Q: The target is the bacterial copper-sensing transcriptional repressor CsoR.

Target sequence: MKRNGKQQAVRRLRIAKGQIEGLERMVRQDQYCIDILRQSLAVKEALSSFERVILQHHLDTHVAEQMRKGEKAKSVKELLEIYRLSNK

Starting minibinder: MERLRRRGRRMRRGIESPDEFLAQLGQFIIDLMAAQEETEMSGLPEEEKERRRRMLRRLADKLIEELESSPPEEQREVLRRQGELVLEVR

In silico complex, binder last:
């Protein structure tokens, strides 16, 4: 993964980390359950955004390598598997 | 949803090369994930969110099933038809 893509991925992951820490504090403080659940959803969406960054950079670099190697069928299977895992 | 529909229009146009096929498939997956996130973060009524979840899941399941059951030479047509399907759903 190129340096700029790594920086983007780490930034997205740091956001999710901070949100999880906030979620822990909300629970310890006995905040309203709906507010806690809304924060939990935000954590899930932050991780989804992180996953999209990772997949985009993989596509940008992996497609070029797969074209040089002629491994298109393997790349298709990998993309479908990534999607299935992200939607569990 | 606008990004996913734009992707559908591009896919419907047809895939002219194996390089374009892989790029379009990967971008479709990314755009589908974005649509799923937008649905969950939306202000839509829960009934509408559930409808979109089912529609997006159906789009993904159909694509996966058809690609896995198709020989490589037919996969470009599968993706083109997926583009048509994307544009037919509401």
């Amino acid at each position: 993964m190129k340096r700029n893509g790594k920086q983007q991925a780490v930034r997205r992951l740091r956001i999710a980390k901070g949100q999880i820490e906030g979620l822990e504090r909300m629970v310890r403080q006995d905040q309203y359950c709906i507010d806690i659940l809304r924060q939990s959803l935000a954590v899930k969406e932050a991780l989804s955004s992180f996953e999209r960054v990772i997949l985009q950079h993989h596509l940008d670099t992996h497609v070029a390598e797969q074209m040089r190697k002629g491994e298109k069928a393997k790349s298709v299977k990998e993309l479908l598997e990534i999607y299935r895992l992200s939607n569990k | 949803m606008e990004r996913l529909r734009r992707r559908g229009r591009r896919m419907r146009r047809g895939i002219e090369s194996p390089d374009e096929f892989l790029a379009q498939l990967g971008q479709f997956i990314i755009d589908l994930m974005a649509a799923q996130e937008e649905t969950e973060m939306s202000g839509l009524p829960e009934e509408e969110k559930e409808r979109r979840r089912r529609m997006l899941r159906r789009l993904a399941d159909k694509l996966i099933e058809e690609l896995e059951s198709s020989p490589p030479e037919e996969q470009r047509e599968v993706l083109r038809r997926q583009g048509e399907l994307v544009l037919e759903v509401r």

A: All structures and binding outcomes here are computed by a model, not measured.

Q: Do the binder edits I30→L, L32→A, E37→A and L56→I undermine what the starting design does well?

A: Yes, they are predicted to undermine it, so the start remains the parent, the design that further edits build on. In the parent, I30 rests against target L55 and Q56, L32 meets target Y83, and L56 grazes that ring. Binder E37 forms a salt bridge with target R52 but also lies near the like charge of target E45. The new design has no reliable pose, and no single edit can be blamed.

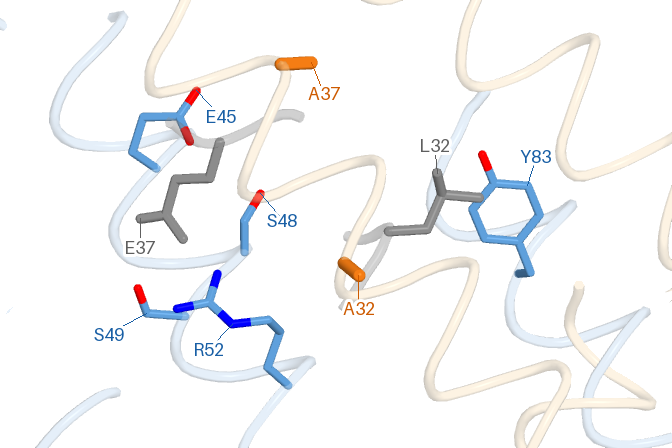
E37→A and L32→A overlaid on the parent's pose near target E45, R52 and Y83, with old side chains gray, new ones orange and target residues blue. Each close-up shows one of several predicted models, with close polar atoms joined by dashes; the description keeps to bonds found in a majority of the models.

Q: What is the verdict on D19→F, I30→W, M33→N and I64→N?

A: Unfavourable; predicted binding goes down. In the parent, D19 touches target M67, I30 meets target L55 and Q56, M33 lies along target E51 and R52, and I64 sits against target L80, Y83 and R84. Polar asparagines may replace nonpolar packing poorly, and tryptophan may crowd its site, but the model cannot place this design with confidence.

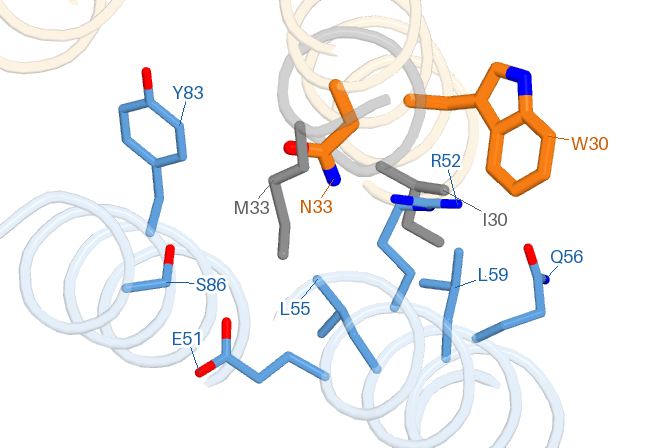
M33→N and I30→W overlaid on the parent's pose near target E51, R52, L55 and Q56.

Q: With L22→F, M41→E, K62→Y and I64→L, does the design bind more tightly or more loosely than the parent?

A: More loosely, the model predicts. The parent's L22 nestles among target V63, M67 and S75, its M41 meets target L41 and E45, and its I64 helps cover target Y83; binder K62 has no lasting contact. A glutamate at 41 could repel target E45, and phenylalanine could be too large at 22, though the new pose is too uncertain to confirm either.

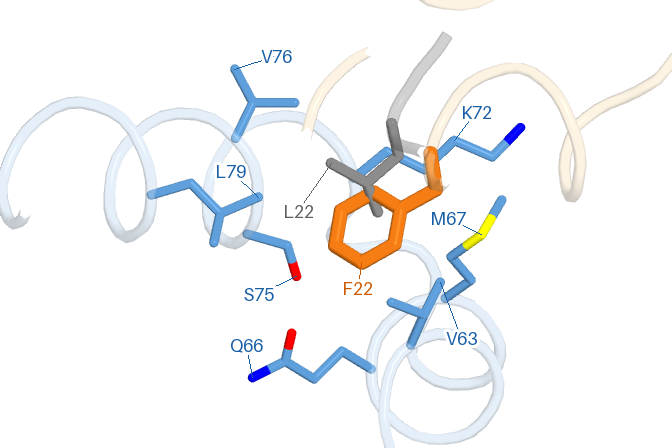
L22→F beside target V63, M67, S75 and V76.

Q: Does I64→L alone favour or disfavour binding?

A: It does neither in the prediction, and the parent stays. Leucine keeps the packing against target L80 and Y83, though not R84. A similar nonpolar side chain seems to suffice, suggesting that the previous loss involves the other edits.

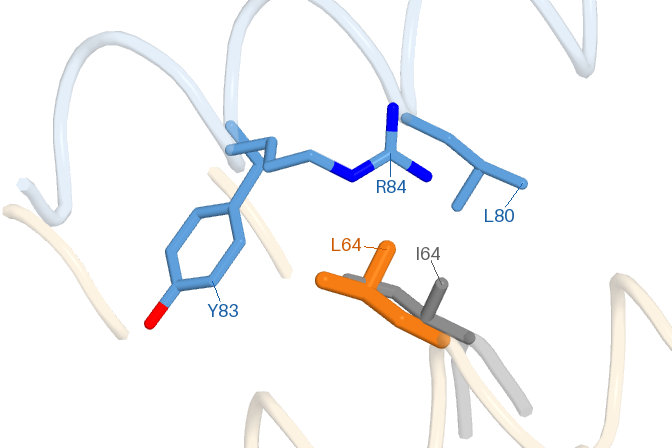
I64→L beside target L80, Y83 and R84.

Q: Relative to the parent, do G8→A and Q27→R make a tighter or a looser binder?

A: Neither; predicted affinity is about the same, and neither edit is kept. Binder G8, in the first helix, has no stable target contact, while Q27 hydrogen-bonds to target Q56. The new pose is uncertain, so whether arginine replaces that bond is unknown.

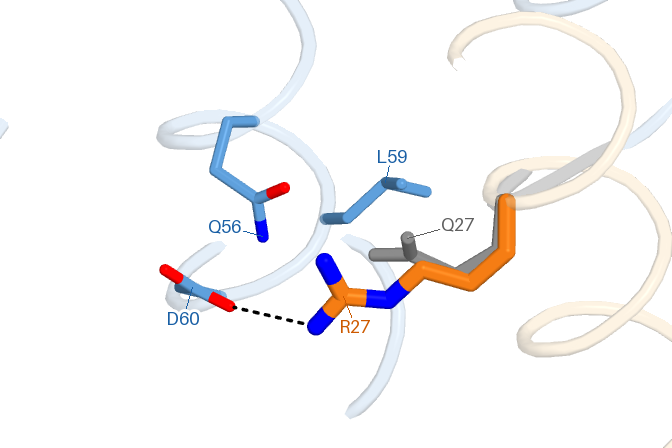
Q27→R near target Q56, L59 and D60.

Q: Do P18→D and D19→E undermine the parent's hold on the target?

A: No, they are predicted to build on it, and this design becomes the parent. Where proline simply rests against target K72, binder D18 adds a salt bridge to it and also touches target M67. Binder E19 keeps its predecessor's contact with that methionine. Binder Q75 and the backbone of binder P72 gain hydrogen bonds to target K72 too. Pairing with the lysine's positive charge is a plausible cause, although neither edit is tested alone.

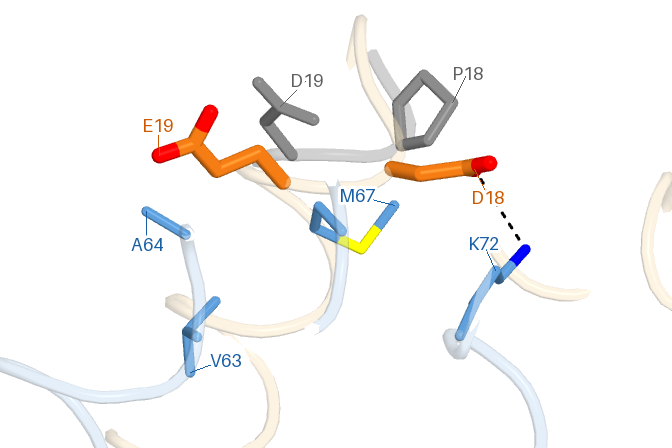
P18→D and D19→E beside target A64, M67 and K72.

Q: What verdict does L32→A get?

A: Strongly favourable; predicted binding goes up by a large margin, making this the new parent. Alanine still touches target Y83, and binder F28 now packs against that ring too. Binder L25 shifts from target V76 to L80, binder M33 moves from target Y83 to S86, and binder Q36 loses its hydrogen bond to the tyrosine. A smaller side chain probably gives the ring room and lets the second helix settle around it.

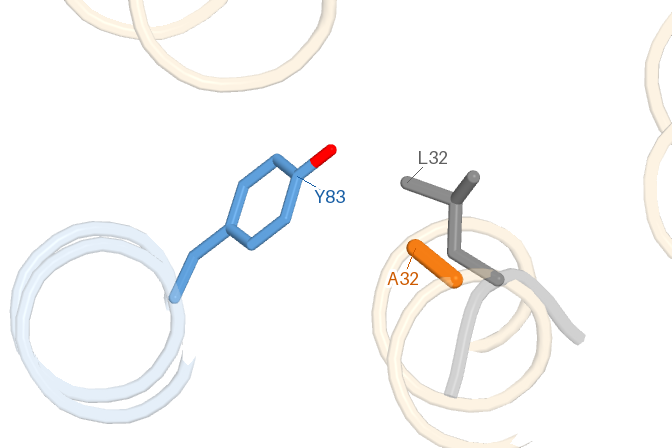
L32→A beside target Y83.

Q: Does a design with A23→F and Q36→Y bind more tightly or more loosely?

A: Neither; it is expected to bind about as well, so the parent stands. Binder F23 reaches target L59, which alanine does not, but Y36 gives up glutamine's hydrogen bond to the backbone of target S86. Binder D61 gains a hydrogen bond to target N87. The gains and the loss may cancel.

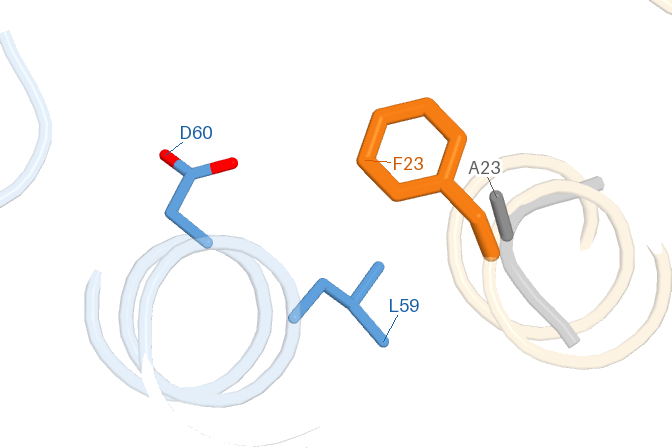
A23→F near target L59 and D60.

Q: Do G26→W, Q27→N, A34→D and E68→D favour or disfavour binding?

A: They strongly disfavour predicted binding. Binder G26 only skims target L59 and L79, whereas tryptophan spreads over target L59, D60, V63, A64 and M67. Meanwhile N27 loses glutamine's contacts with target Q56 and L59, and D34 loses alanine's with target R52; D68 keeps the salt bridge to target R84. Binder L22, L25 and I29 each shed packing too, so the tryptophan may be wedging the helices apart, though its effect is not isolated.

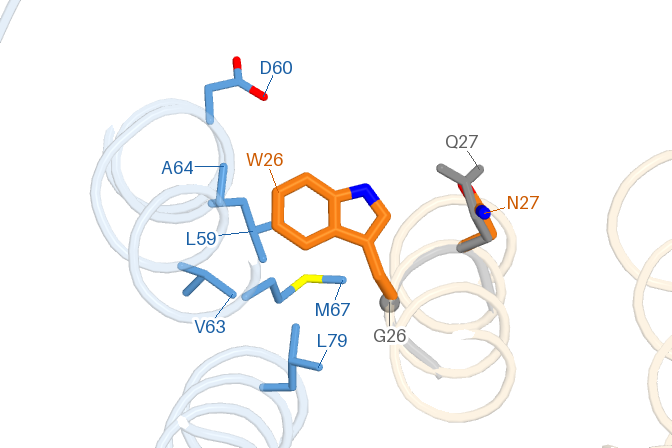
G26→W and Q27→N near target L59, D60, V63 and M67, with the parent overlaid on the new pose.

Q: Is the design with F28→L, I29→L, L59→F and E68→M a tighter or a looser binder?

A: Looser, by prediction. Binder L28 only brushes target Y83, where phenylalanine packs against it, and L29 trades target L79 for I82. Binder F59 loses leucine's faint touch on target Y83, while M68 exchanges the salt bridge with target R84 for packing on target L80. Poorer cover of the tyrosine and the missing charge pair could both contribute.

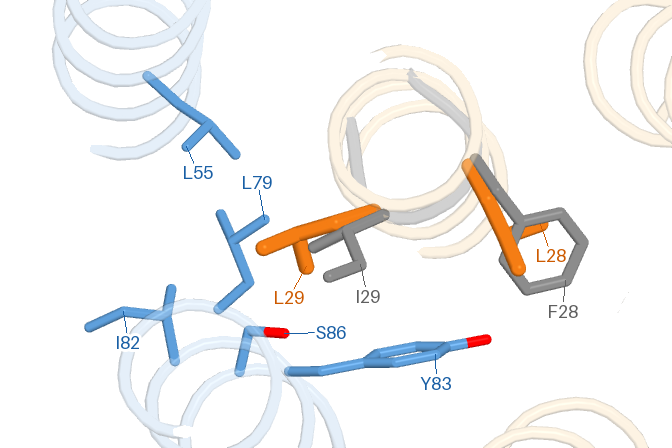
I29→L and F28→L beside target L55, L79, I82 and Y83.

Q: Do F28→I and I29→V undermine what the parent does well?

A: Yes, they weaken modelled binding. Binder I28 still meets target Y83, and V29 keeps target L55 and Y83, but it no longer reaches target L79. Nearby, binder Q27 lets go of target Q56 and L59, and binder A34 of target R52. This nonpolar patch seems sensitive to side-chain shape as well as greasiness.

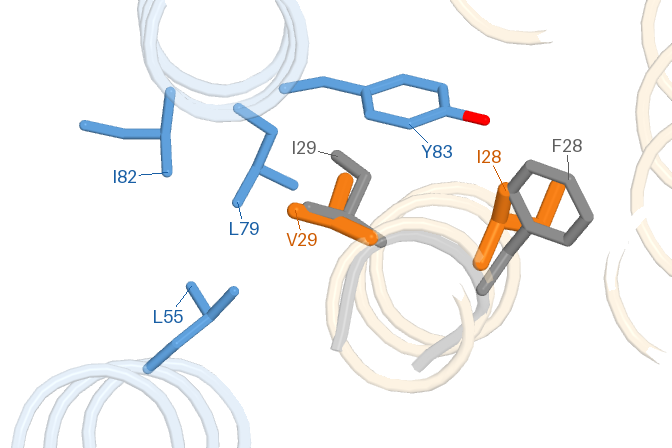
I29→V and F28→I beside target L55, L79, I82 and Y83.

Q: What is the verdict on A32→S?

A: Neutral; computed binding is flat, and alanine stays. Serine keeps the packing against target Y83 and adds a hydrogen bond to it, with no net benefit. Since alanine and serine fare alike and leucine much worse, small size appears to be what matters here.

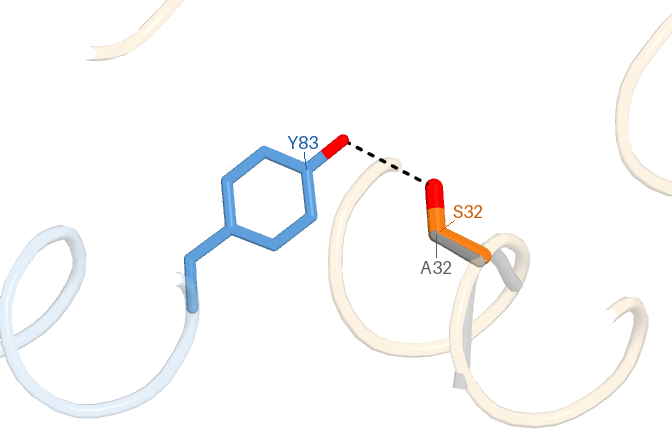
A32→S beside target Y83.

Q: With D18→Y, I29→Y, E37→T and I64→E, does the binder hold the target more tightly or more loosely?

A: Far more loosely, in the prediction. The edits remove the charges that pair binder D18 with target K72 and binder E37 with target R52. They also put a bulky ring and an acid in place of I29 and I64, which both pack against target Y83. Any of these could hurt, and no dependable pose emerges to tell them apart.

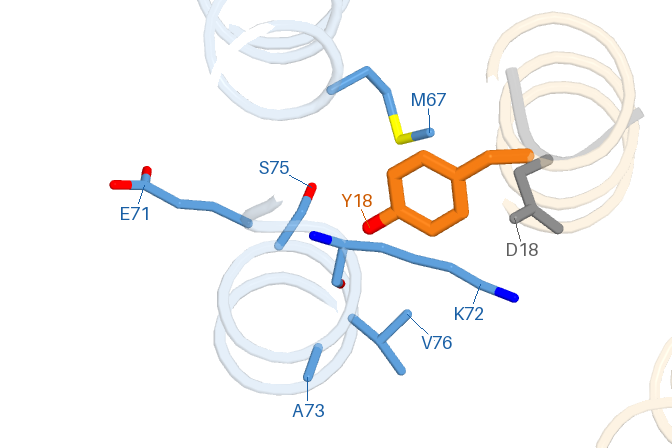
D18→Y overlaid on the parent's pose near target M67, E71 and K72.

Q: Do F28→Y and L63→Q favour or disfavour binding?

A: They disfavour it in the model. Binder Y28 loses phenylalanine's packing against target Y83, while Q63 hydrogen-bonds to that tyrosine, which leucine hardly reaches. Binder Q27 also loses target Q56 and L59. The new polar bond apparently does not repay these losses.

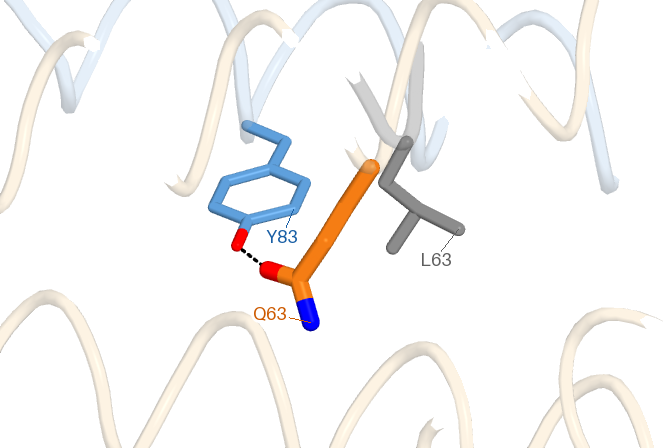
L63→Q beside target Y83.

Q: Does L59→W make the binder tighter or looser?

A: Neither; expected affinity matches the parent's, and the edit is not kept. Binder position 59 only grazes target Y83 with either side chain, so the larger ring seems to find nothing more to cover.

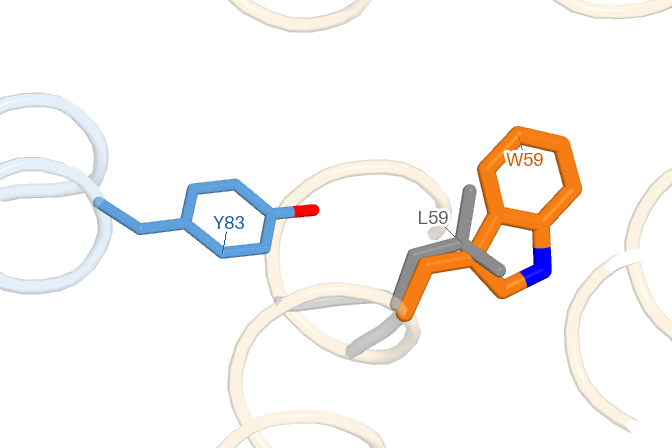
Binder L59→W near target Y83.

Q: Do E37→H, L56→S, A60→M and D61→S undermine the parent's interface?

A: Yes, predicted binding falls sharply. Binder H37 still touches target E45 but lacks the salt bridge to target R52. Binder M60 keeps alanine's contact with target Y83 but not N87, and S56 and D61→S both give up light contacts with that asparagine. Binder F28 also comes off target Y83, and binder M33 off target S86. The damage cannot be assigned to one edit.

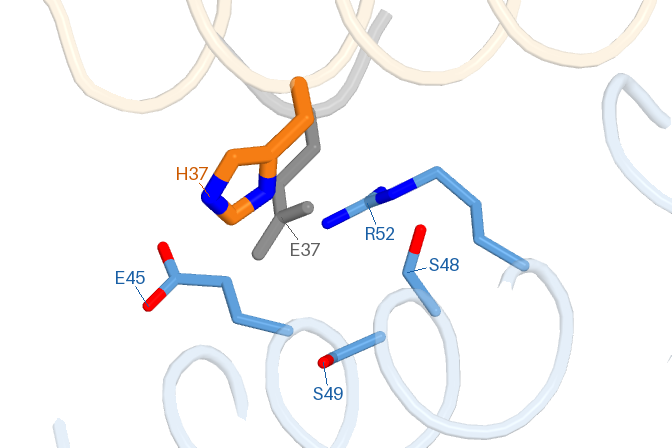
E37→H near target E45, S48 and R52.

Q: What verdict do A23→F, Q36→Y, E37→S and A60→R get?

A: Favourable; predicted binding goes up, and this becomes the parent. Binder S37 gives up the salt bridge to target R52 but replaces a like-charge approach to target E45 with a hydrogen bond. Binder R60 keeps alanine's contact with target Y83, packs against target R84, and hydrogen-bonds to the backbone of target R84 and S86, where the helix ends. Binder Y36 meets target N87, and F23 only skims target L59, D60 and V63. Those two edits are neutral as a pair, which points to S37, R60 or the combination.

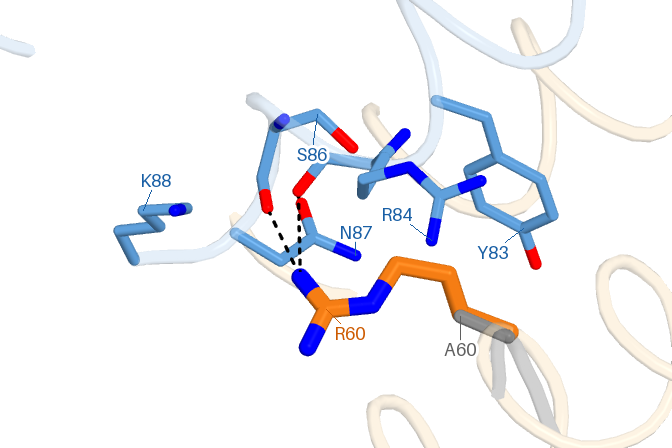
A60→R beside target Y83, R84, S86 and N87.

Q: Does the M33→Y design bind more tightly or more loosely than this parent?

A: More loosely, the model predicts, so methionine stays. Tyrosine touches target R52 and S86 just as methionine does, and binder I29 regains target L55. However, binder I30 and A34 come away from target R52, and binder R57 loses its hydrogen bond to the backbone of target N87. The rigid ring may displace neighbours that flexible methionine accommodates.

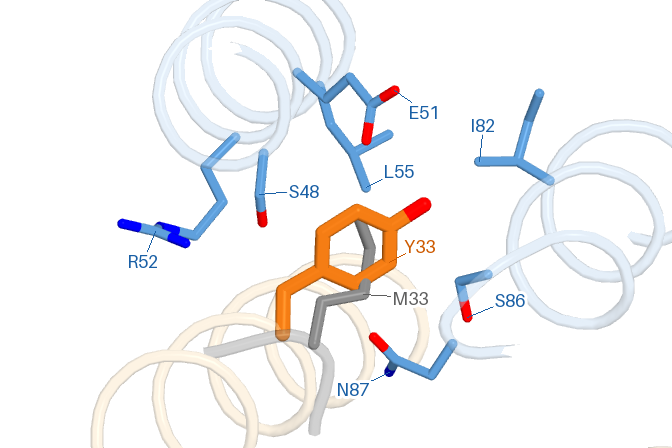
M33→Y among target E51, R52, L55 and S86.

Q: Does L59→R on the binder favour or disfavour binding?

A: It does neither, by prediction, and the parent is unchanged. Arginine, like leucine, only brushes target Y83, and binder Q75 loses its hydrogen bond to target K72 at no evident cost. Tolerating both tryptophan and arginine suggests a position at the rim of the interface.

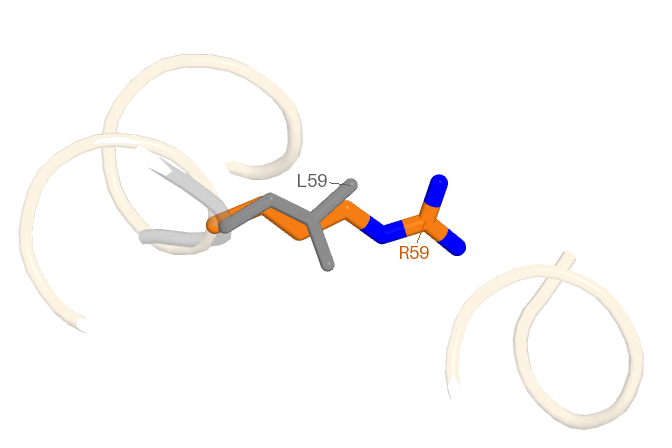
Binder L59→R, with no target residue near enough to be drawn.

Q: Which design is best overall?

A: The one carrying P18→D, D19→E, A23→F, L32→A, Q36→Y, E37→S and A60→R. It is predicted to bind far better than the start, and its interface is modelled with confidence.

Its sequence: MERLRRRGRRMRRGIESDEEFLFQLGQFIIDAMAAYSETEMSGLPEEEKERRRRMLRRLRDKLIEELESSPPEEQREVLRRQGELVLEVR

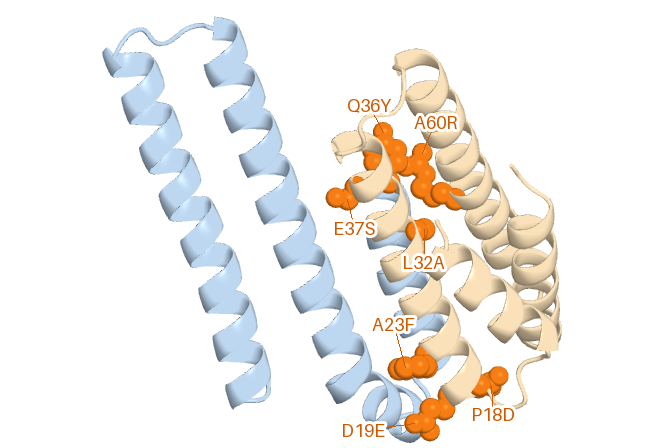
The whole final complex, with the target pale blue, the binder pale orange and side chains that differ from the start as orange spheres.

Q: What does this target want from a binder?

A: The predictions favour a close nonpolar fit around target L79, L80 and Y83, supplied by binder L25, F28, I29, L67 and isoleucine or leucine at 64. The clearest preference is for a small side chain, alanine or serine, at binder position 32. Binder L22, I30 and M33 extend the packing to target V63, L55 and R52 respectively.

Around that core, they favour matched polar partners: an acid at binder 18 for target K72, an acid at 68 for target R84, serine at 37 for target E45, and arginine at 60 for the backbone of target R84 and S86. These preferences come from grouped edits and are less certain.

They disfavour leucine at binder 32 and tyrosine at 33. Designs that put tryptophan at 26, reshape F28 and I29, or make 64 polar also fare worse, always alongside other edits. An added hydrogen bond or a larger side chain is not expected to help if it costs the neighbouring residues their packing.